Our target is an ABM domain-containing protein from Gammaproteobacteria. The site is a largely helical surface, with a neighbouring loop and strands, and the binder is a nanobody, numbered sequentially along its chain.

Here is the target: MIGIMVQLYPKKGHEDLVQAEMKKFASTCVENESGTLMYTIVKDDTGMLGTMELYSDEKALQVHAKTDYHDELGALLKPYVEKASINRFHVLHHPTA

And here is the starting nanobody: QVQLVESGGGLVQAGGSLRLSCAASGFTGRIRLTAWYRQAPGKEREWVAAIATSTGYTRYADSVKGRFTISRDNAKNTVYLQMNSLKPEDTAVYYCNVGADYDVIGYEDYWGQGTQVTVSA

Co-folded model of the target and the binder:
């Protein structure tokens, strides 16, 4: 199980647009990718936008990264995002209730 | 070695057309996205257009919609920008930008050297 955390840096004045597009994308991922266990859009205490993601294994992450709508989101957001910061984790324990 | 080579720039009168090319070579990862940017003297670089490699999905800046068309020849690894109805305000250095996979989650942007477009009144 692989965890991903992303910090997104929207350009000034485009924060709401980026947030809205990321929410739609997150729903699309979970609905269409059986190996994408979580795709949650988050904001930290400073208001910085990000994601918390879980994938069942490396293959599931590769499936997610190569979807057509992943590439289309990249094209859609290109003018509105300055950079993204990505951190990868091996999940040691993920209990379900 | 990754190379991006822009060509097709030049001097043209207002109302004219130019076709820019961006030829990509030396990539070991999958090319996901290609974009055109431009920078006019004394201005910040601005995004112009983008195309997603897998689907051909395109996006345009409002200032160029209906006048510019981005397209891709996957066999040649080349992206084109057809620029019609050119205006003096389109005068800029045009840059090719390619986003490609580096590893599973790695993603890097590569930039060309730029090609000058000058539109005279």
């Amino acid at each position: 199980m692989i965890g991903i955390m992303v910090q997104l840096y929207p350009k000034k004045g485009h924060e709401d647009l980026v947030q809205a597009e990321m929410k739609k994308f997150a729903s699309t991922c979970v609905e269409n990718e059986s190996g994408t266990l979580m795709y949650t859009i988050v904001k930290d205490d400073t208001g910085m936008l990000g994601t918390m993601e879980l994938y069942s294994d490396e293959k599931a992450l590769q499936v997610h990264a190569k979807t057509d709508y992943h590439d289309e989101l990249g094209a859609l957001l290109k003018p509105y995002v300055e950079k993204a910061s990505i951190n990868r984790f091996h999940v040691l324990h993920h209990p379900t209730a | 070695q990754v190379q991006l080579v822009e060509s097709g720039g030049g001097l043209v009168q207002a109302g004219g057309s130019l076709r820019l090319s961006c030829a990509a070579s030396g990539f070991t990862g999958r090319i996901r996205l290609t974009a055109w940017y431009r920078q006019a003297p004394g201005k910040e670089r601005e995004w112009v257009a983008a195309i997603a490699t897998s689907t051909g999905y395109t996006r345009y800046a409002d200032s160029v919609k209906g006048r510019f068309t981005i397209s891709r020849d996957n066999a040649k690894n080349t992206v084109y920008l057809q620029m019609n109805s050119l205006k003096p305000e389109d005068t800029a250095v045009y840059y090719c930008n390619v986003g490609a996979d580096y590893d599973v989650i790695g993603y890097e942007d590569y930039w060309g050297q730029g090609t000058q477009v000058t539109v005279s009144a």

On the target, the site runs from acidic Asp68, Asp71 and Glu72, past small Gly74 and Ala75, to Lys78. Nearby, Leu61 lies alongside the strand residues Ile4, Ile86 and Arg88. All the structures and effects we will discuss come from computation, not from experiment.

We begin with L33H + A52V, which leaves predicted affinity about level. In CDR1, Leu33 rests on the target's Gly74 and Lys78, whereas histidine meets Ala75. In CDR2, valine keeps alanine's contacts with target Asp71 and Glu72. The binder's Arg32 loses its bonds to target His70 and Asp71. We keep the starting design.

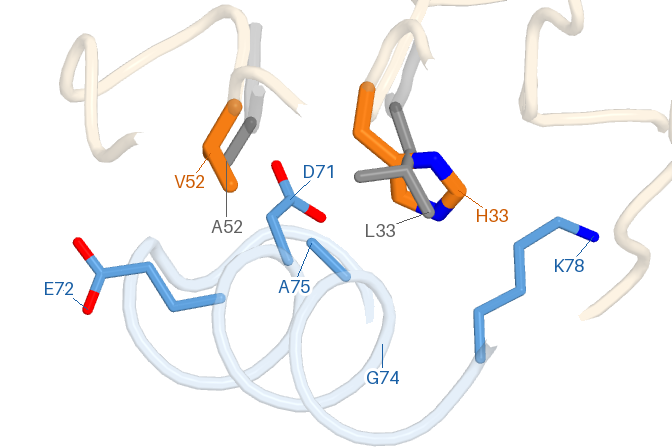
L33H + A52V near target Asp71, Glu72, Gly74, Ala75 and Lys78, with old side chains gray, new ones orange and target residues blue. Throughout, dashed lines are the polar contacts of just the one model drawn; the text follows the consensus of the predictions, so the two can differ.

Versus the running best, R30L + S54Y is predicted to bind about equally well. Arg30 in CDR1 gives up a salt bridge to target Asp71, and Ser54 in CDR2 gives up hydrogen bonds to Asp68 and Asp71. Both newcomers only graze the target, and the pose shifts. The contacts do not explain why this costs so little.

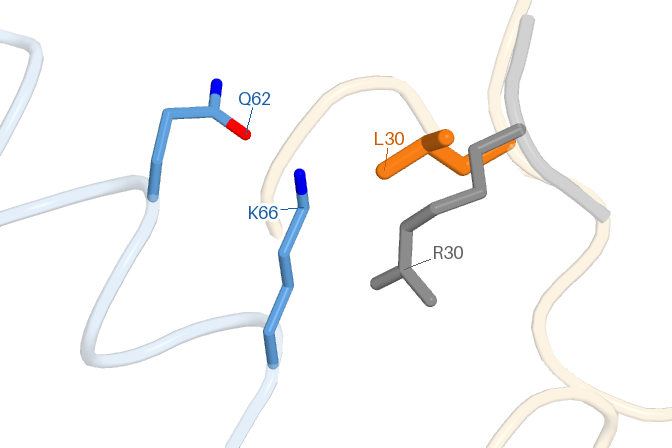
R30L near target Gln62 and Lys66, with the old binder laid onto the new pose.

Due to A52V alone, the modelled interaction is reinforced. Valine lies against the same target residues, Asp71 and Glu72, and its extra methyl groups probably fill that space better, even though a few neighbouring contacts go. This suggests that His33 cancelled the benefit earlier. A52V enters the running best.

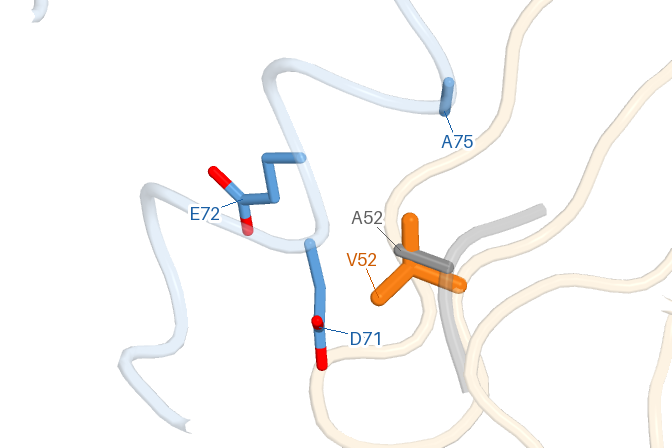
A52V with target Asp71, Glu72 and Ala75.

With R32N, predicted affinity holds roughly steady. This CDR1 position trades its salt bridge to target Asp71 for a hydrogen bond, and the pose shifts. A neutral polar partner apparently serves about as well, but we stay with arginine.

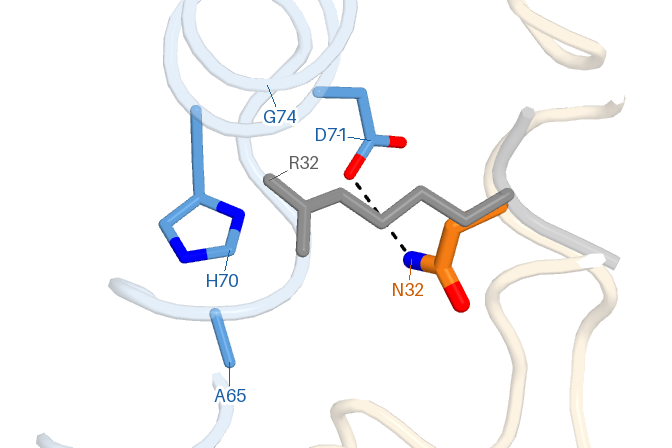
R32N with target His70, Asp71 and Gly74.

Versus the running best, A35E is expected to bind far worse. Ala35, at the end of CDR1, only brushes target Lys78. You might imagine glutamate pairing with that lysine, but no reliable pose emerges. Perhaps there is too little room for a long, charged side chain.

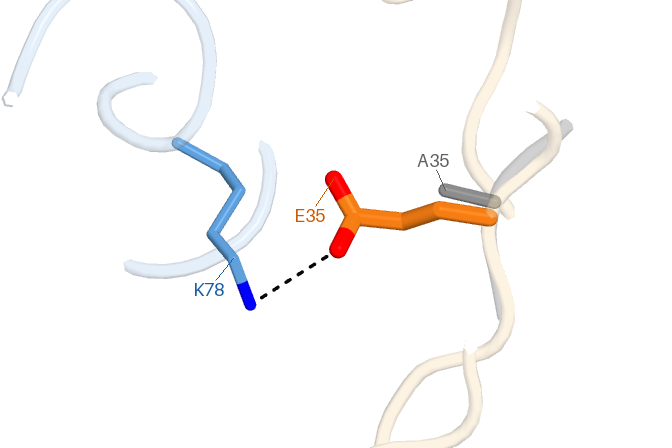
A35E with target Lys78.

Due to R59F + I105Q, the computed interaction is undermined. In CDR2, Arg59 touches target Leu76 and hydrogen-bonds to Tyr80, while phenylalanine meets Ala75 instead. In CDR3, Ile105 nestles against target Ile4, Leu61 and Arg88, while glutamine finds no lasting partner. The binder's Tyr107 gains contacts with target His70 and Ile86, evidently without compensating. This candidate cannot separate the two replacements.

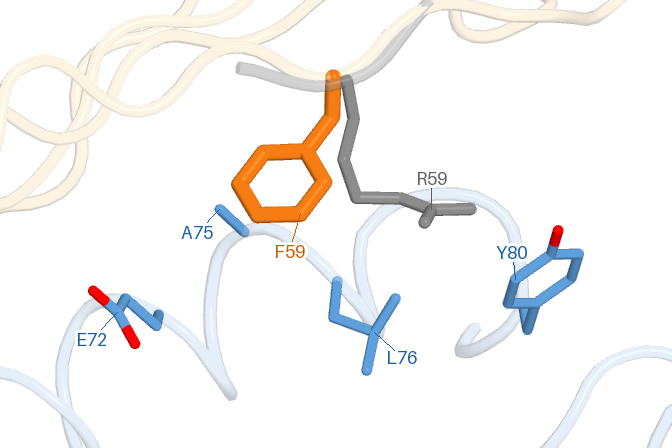
R59F with target Ala75, Leu76 and Tyr80.

It is through L33I + G106H that we next modify the binder, and predicted affinity rises sharply. Ile33 stays on target Gly74 and Ala75 but leaves Lys78, which the binder's Ala35 now contacts. In CDR3, His106 reaches target Ile86, where glycine had no stable contact, and Ile105 extends to Ile86 too. Better packing at either end of the site could be responsible. Both replacements join the running best.

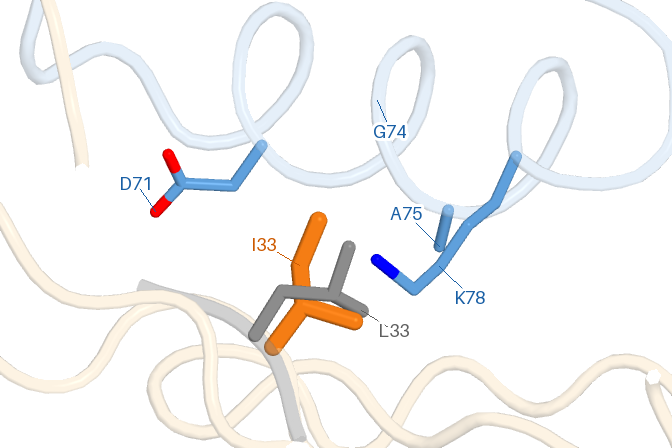
L33I with target Gly74, Ala75 and Lys78.

Versus the running best, Y57F + I105V is predicted to bind worse. Phenylalanine in CDR2 preserves tyrosine's contacts with target Glu72 and Ala75. The shorter Val105, however, retains only Arg88, losing Ile4, Leu61 and Ile86. That lost hydrophobic packing is the likelier cause, although the two changes are tested together.

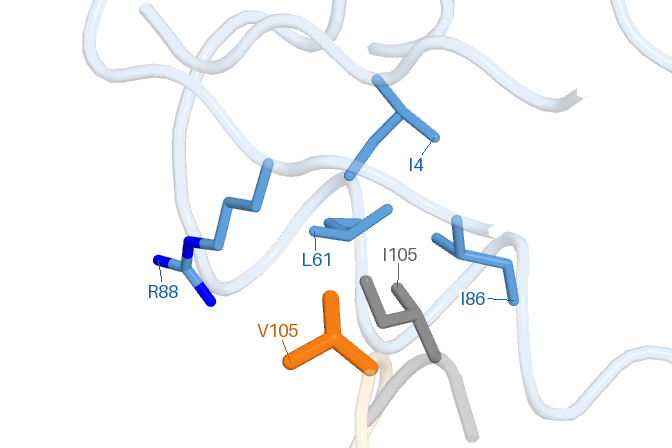
I105V with target Ile4, Leu61, Ile86 and Arg88.

Due to T55A, the modelled interaction weakens. Thr55 in CDR2 sits against target Asp68 and Glu72 and hydrogen-bonds to the latter. Alanine, smaller and without a hydroxyl, scarcely reaches either, so this acidic patch seems to reward a snug hydrogen-bond donor.

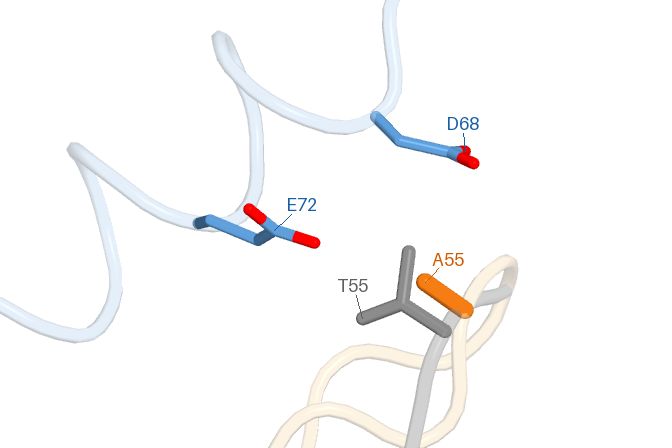
T55A with target Asp68 and Glu72.

With I33V, predicted affinity falls. Isoleucine covers target Gly74 and Ala75, while valine contacts Ala75 and Lys78. A glycine leaves the helix surface open, and isoleucine's additional carbon plausibly helps to cover it. Leucine is just as large, so shape may matter as well.

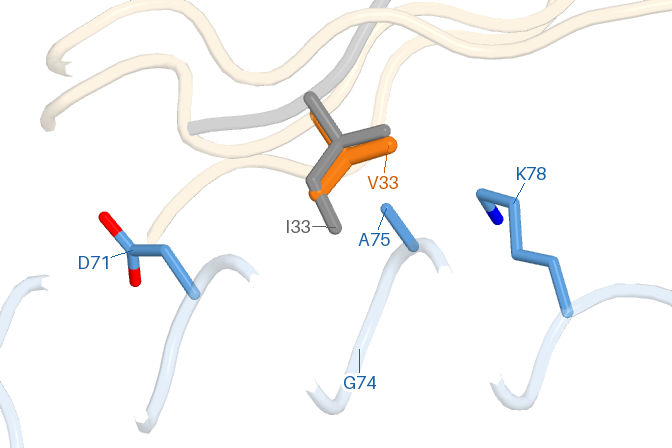
I33V with target Gly74, Ala75 and Lys78.

Versus the running best, G99V is expected to bind better. Gly99 in CDR3 has no persistent target contact, and valine only skims Lys78. Elsewhere, the binder's Arg32 gains a hydrogen bond to the backbone of target His70. The benefit may be indirect, perhaps through a stiffer loop. We carry Val99 forward.

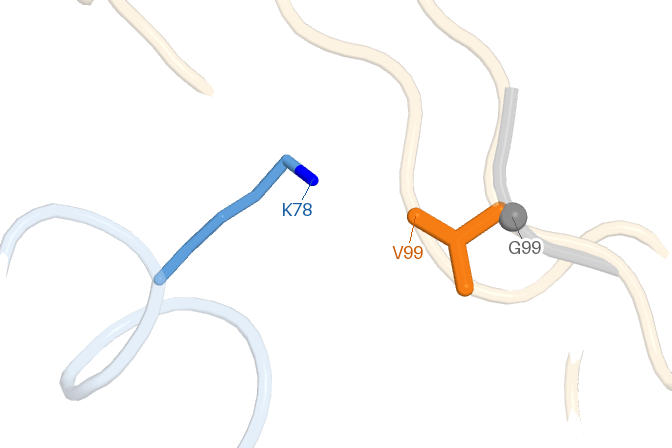
G99V with target Lys78.

Due to S54D + N97F, the computed interaction is badly undermined. Ser54 hydrogen-bonds to target Asp71, whereas aspartate puts one negative charge beside another. In CDR3, Phe97 leans on target Lys78 but cannot make asparagine's hydrogen bond, and the binder's Ala35 and Tyr37 lose that lysine too. Either change could do the damage.

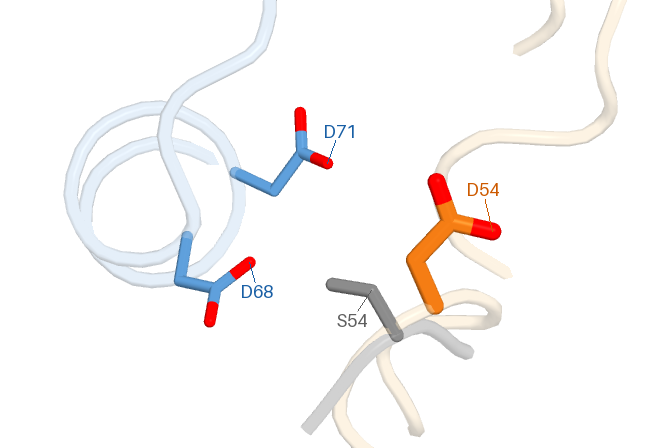
S54D with target Asp68 and Asp71.

It is through R59V that the next candidate differs, and its predicted affinity holds about steady. Valine keeps arginine's contact with target Leu76 and adds Ala75. The positive charge looks dispensable here, though the running best retains it.

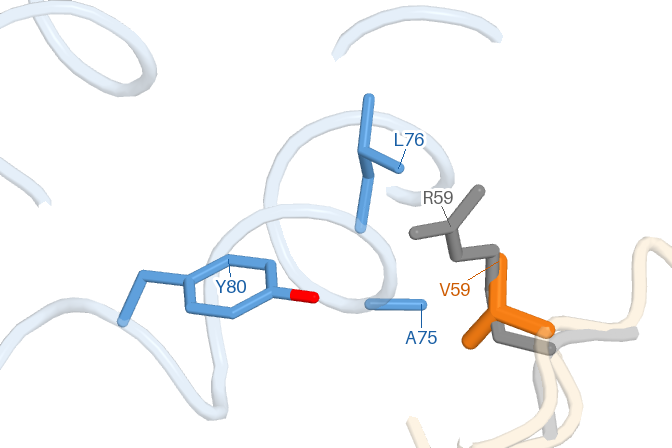
R59V with target Ala75, Leu76 and Tyr80.

Versus the running best, Y57M is predicted to bind about as well. Methionine stays against target Glu72 and lets go of Ala75. An aromatic ring seems optional at this position, but with no gain we keep tyrosine.

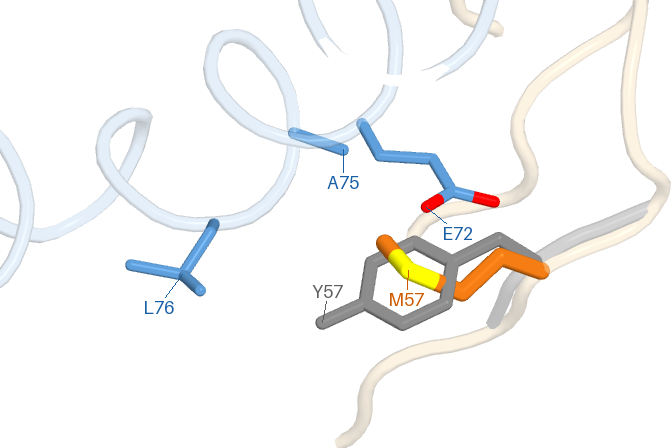
Y57M with target Glu72, Ala75 and Leu76.

Due to V104H, the modelled interaction suffers. Val104 in CDR3 touches target Leu61 and Gln62, while histidine touches Leu61 and Ala65. Despite new contacts elsewhere, its neighbour Ile105 loses target Ile4 and Leu61, suggesting that the larger ring displaces a useful anchor.

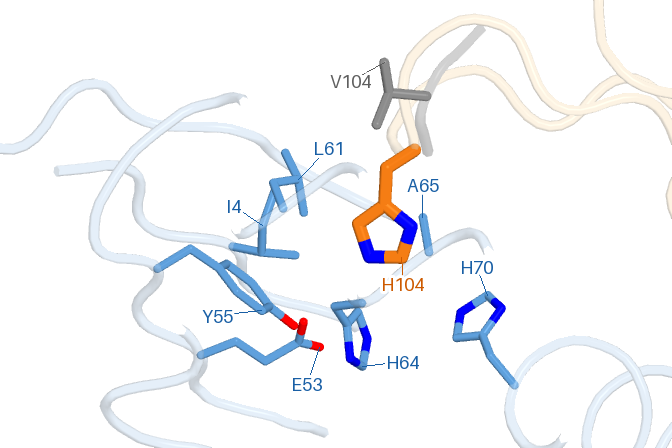
V104H with target Ile4, Leu61 and Ala65.

With I105E, predicted affinity drops steeply. Glutamate forms a salt bridge with target Arg88, but isoleucine's packing against Ile4, Leu61 and Ile86 disappears. The charge pair apparently cannot repay the loss of that hydrophobic contact.

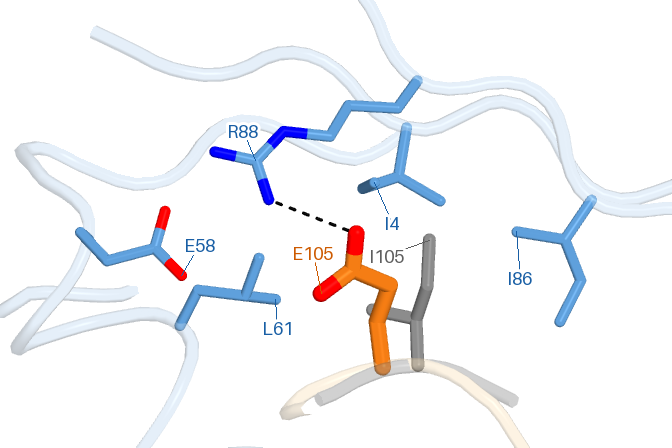
I105E with target Ile4, Leu61, Ile86 and Arg88.

The overall best therefore carries L33I + A52V + G99V + G106H. It has a confidently modelled interface and is predicted to bind far better than the start.

Here is its sequence: QVQLVESGGGLVQAGGSLRLSCAASGFTGRIRITAWYRQAPGKEREWVAAIVTSTGYTRYADSVKGRFTISRDNAKNTVYLQMNSLKPEDTAVYYCNVVADYDVIHYEDYWGQGTQVTVSA

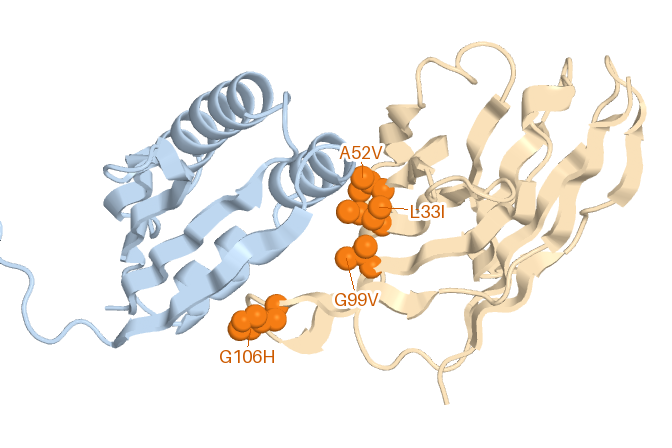
The final complex, with the target pale blue, the binder pale orange and side chains that differ from the start as orange spheres.

So what does this target want? The predictions favor well-fitted aliphatic side chains on the binder: isoleucine at 105 against target Ile4, Leu61, Ile86 and Arg88, compact valine beside it at 104, isoleucine at 33 over target Gly74 and Ala75, and valine at 52. They also favor valine at 99, which makes little direct contact. His106 arrives only alongside Ile33 and has no steady contact in the final model, so its own value is uncertain.

Facing the target's acidic stretch, the favored design offers hydrogen-bond donors, notably Thr55, along with Ser54 and Arg32. Around target Lys78, it keeps small Ala35, framework Tyr37, and the polar partners Asn97 and Asp109. Binder positions 30, 32, 57 and 59 appear more forgiving.

The predictions argue against shrinking binder residues 33 or 55, crowding 35 or 104, and probably against placing an acid at 54 or shortening 105. They also warn against trading the hydrophobic packing at 105 for a salt bridge.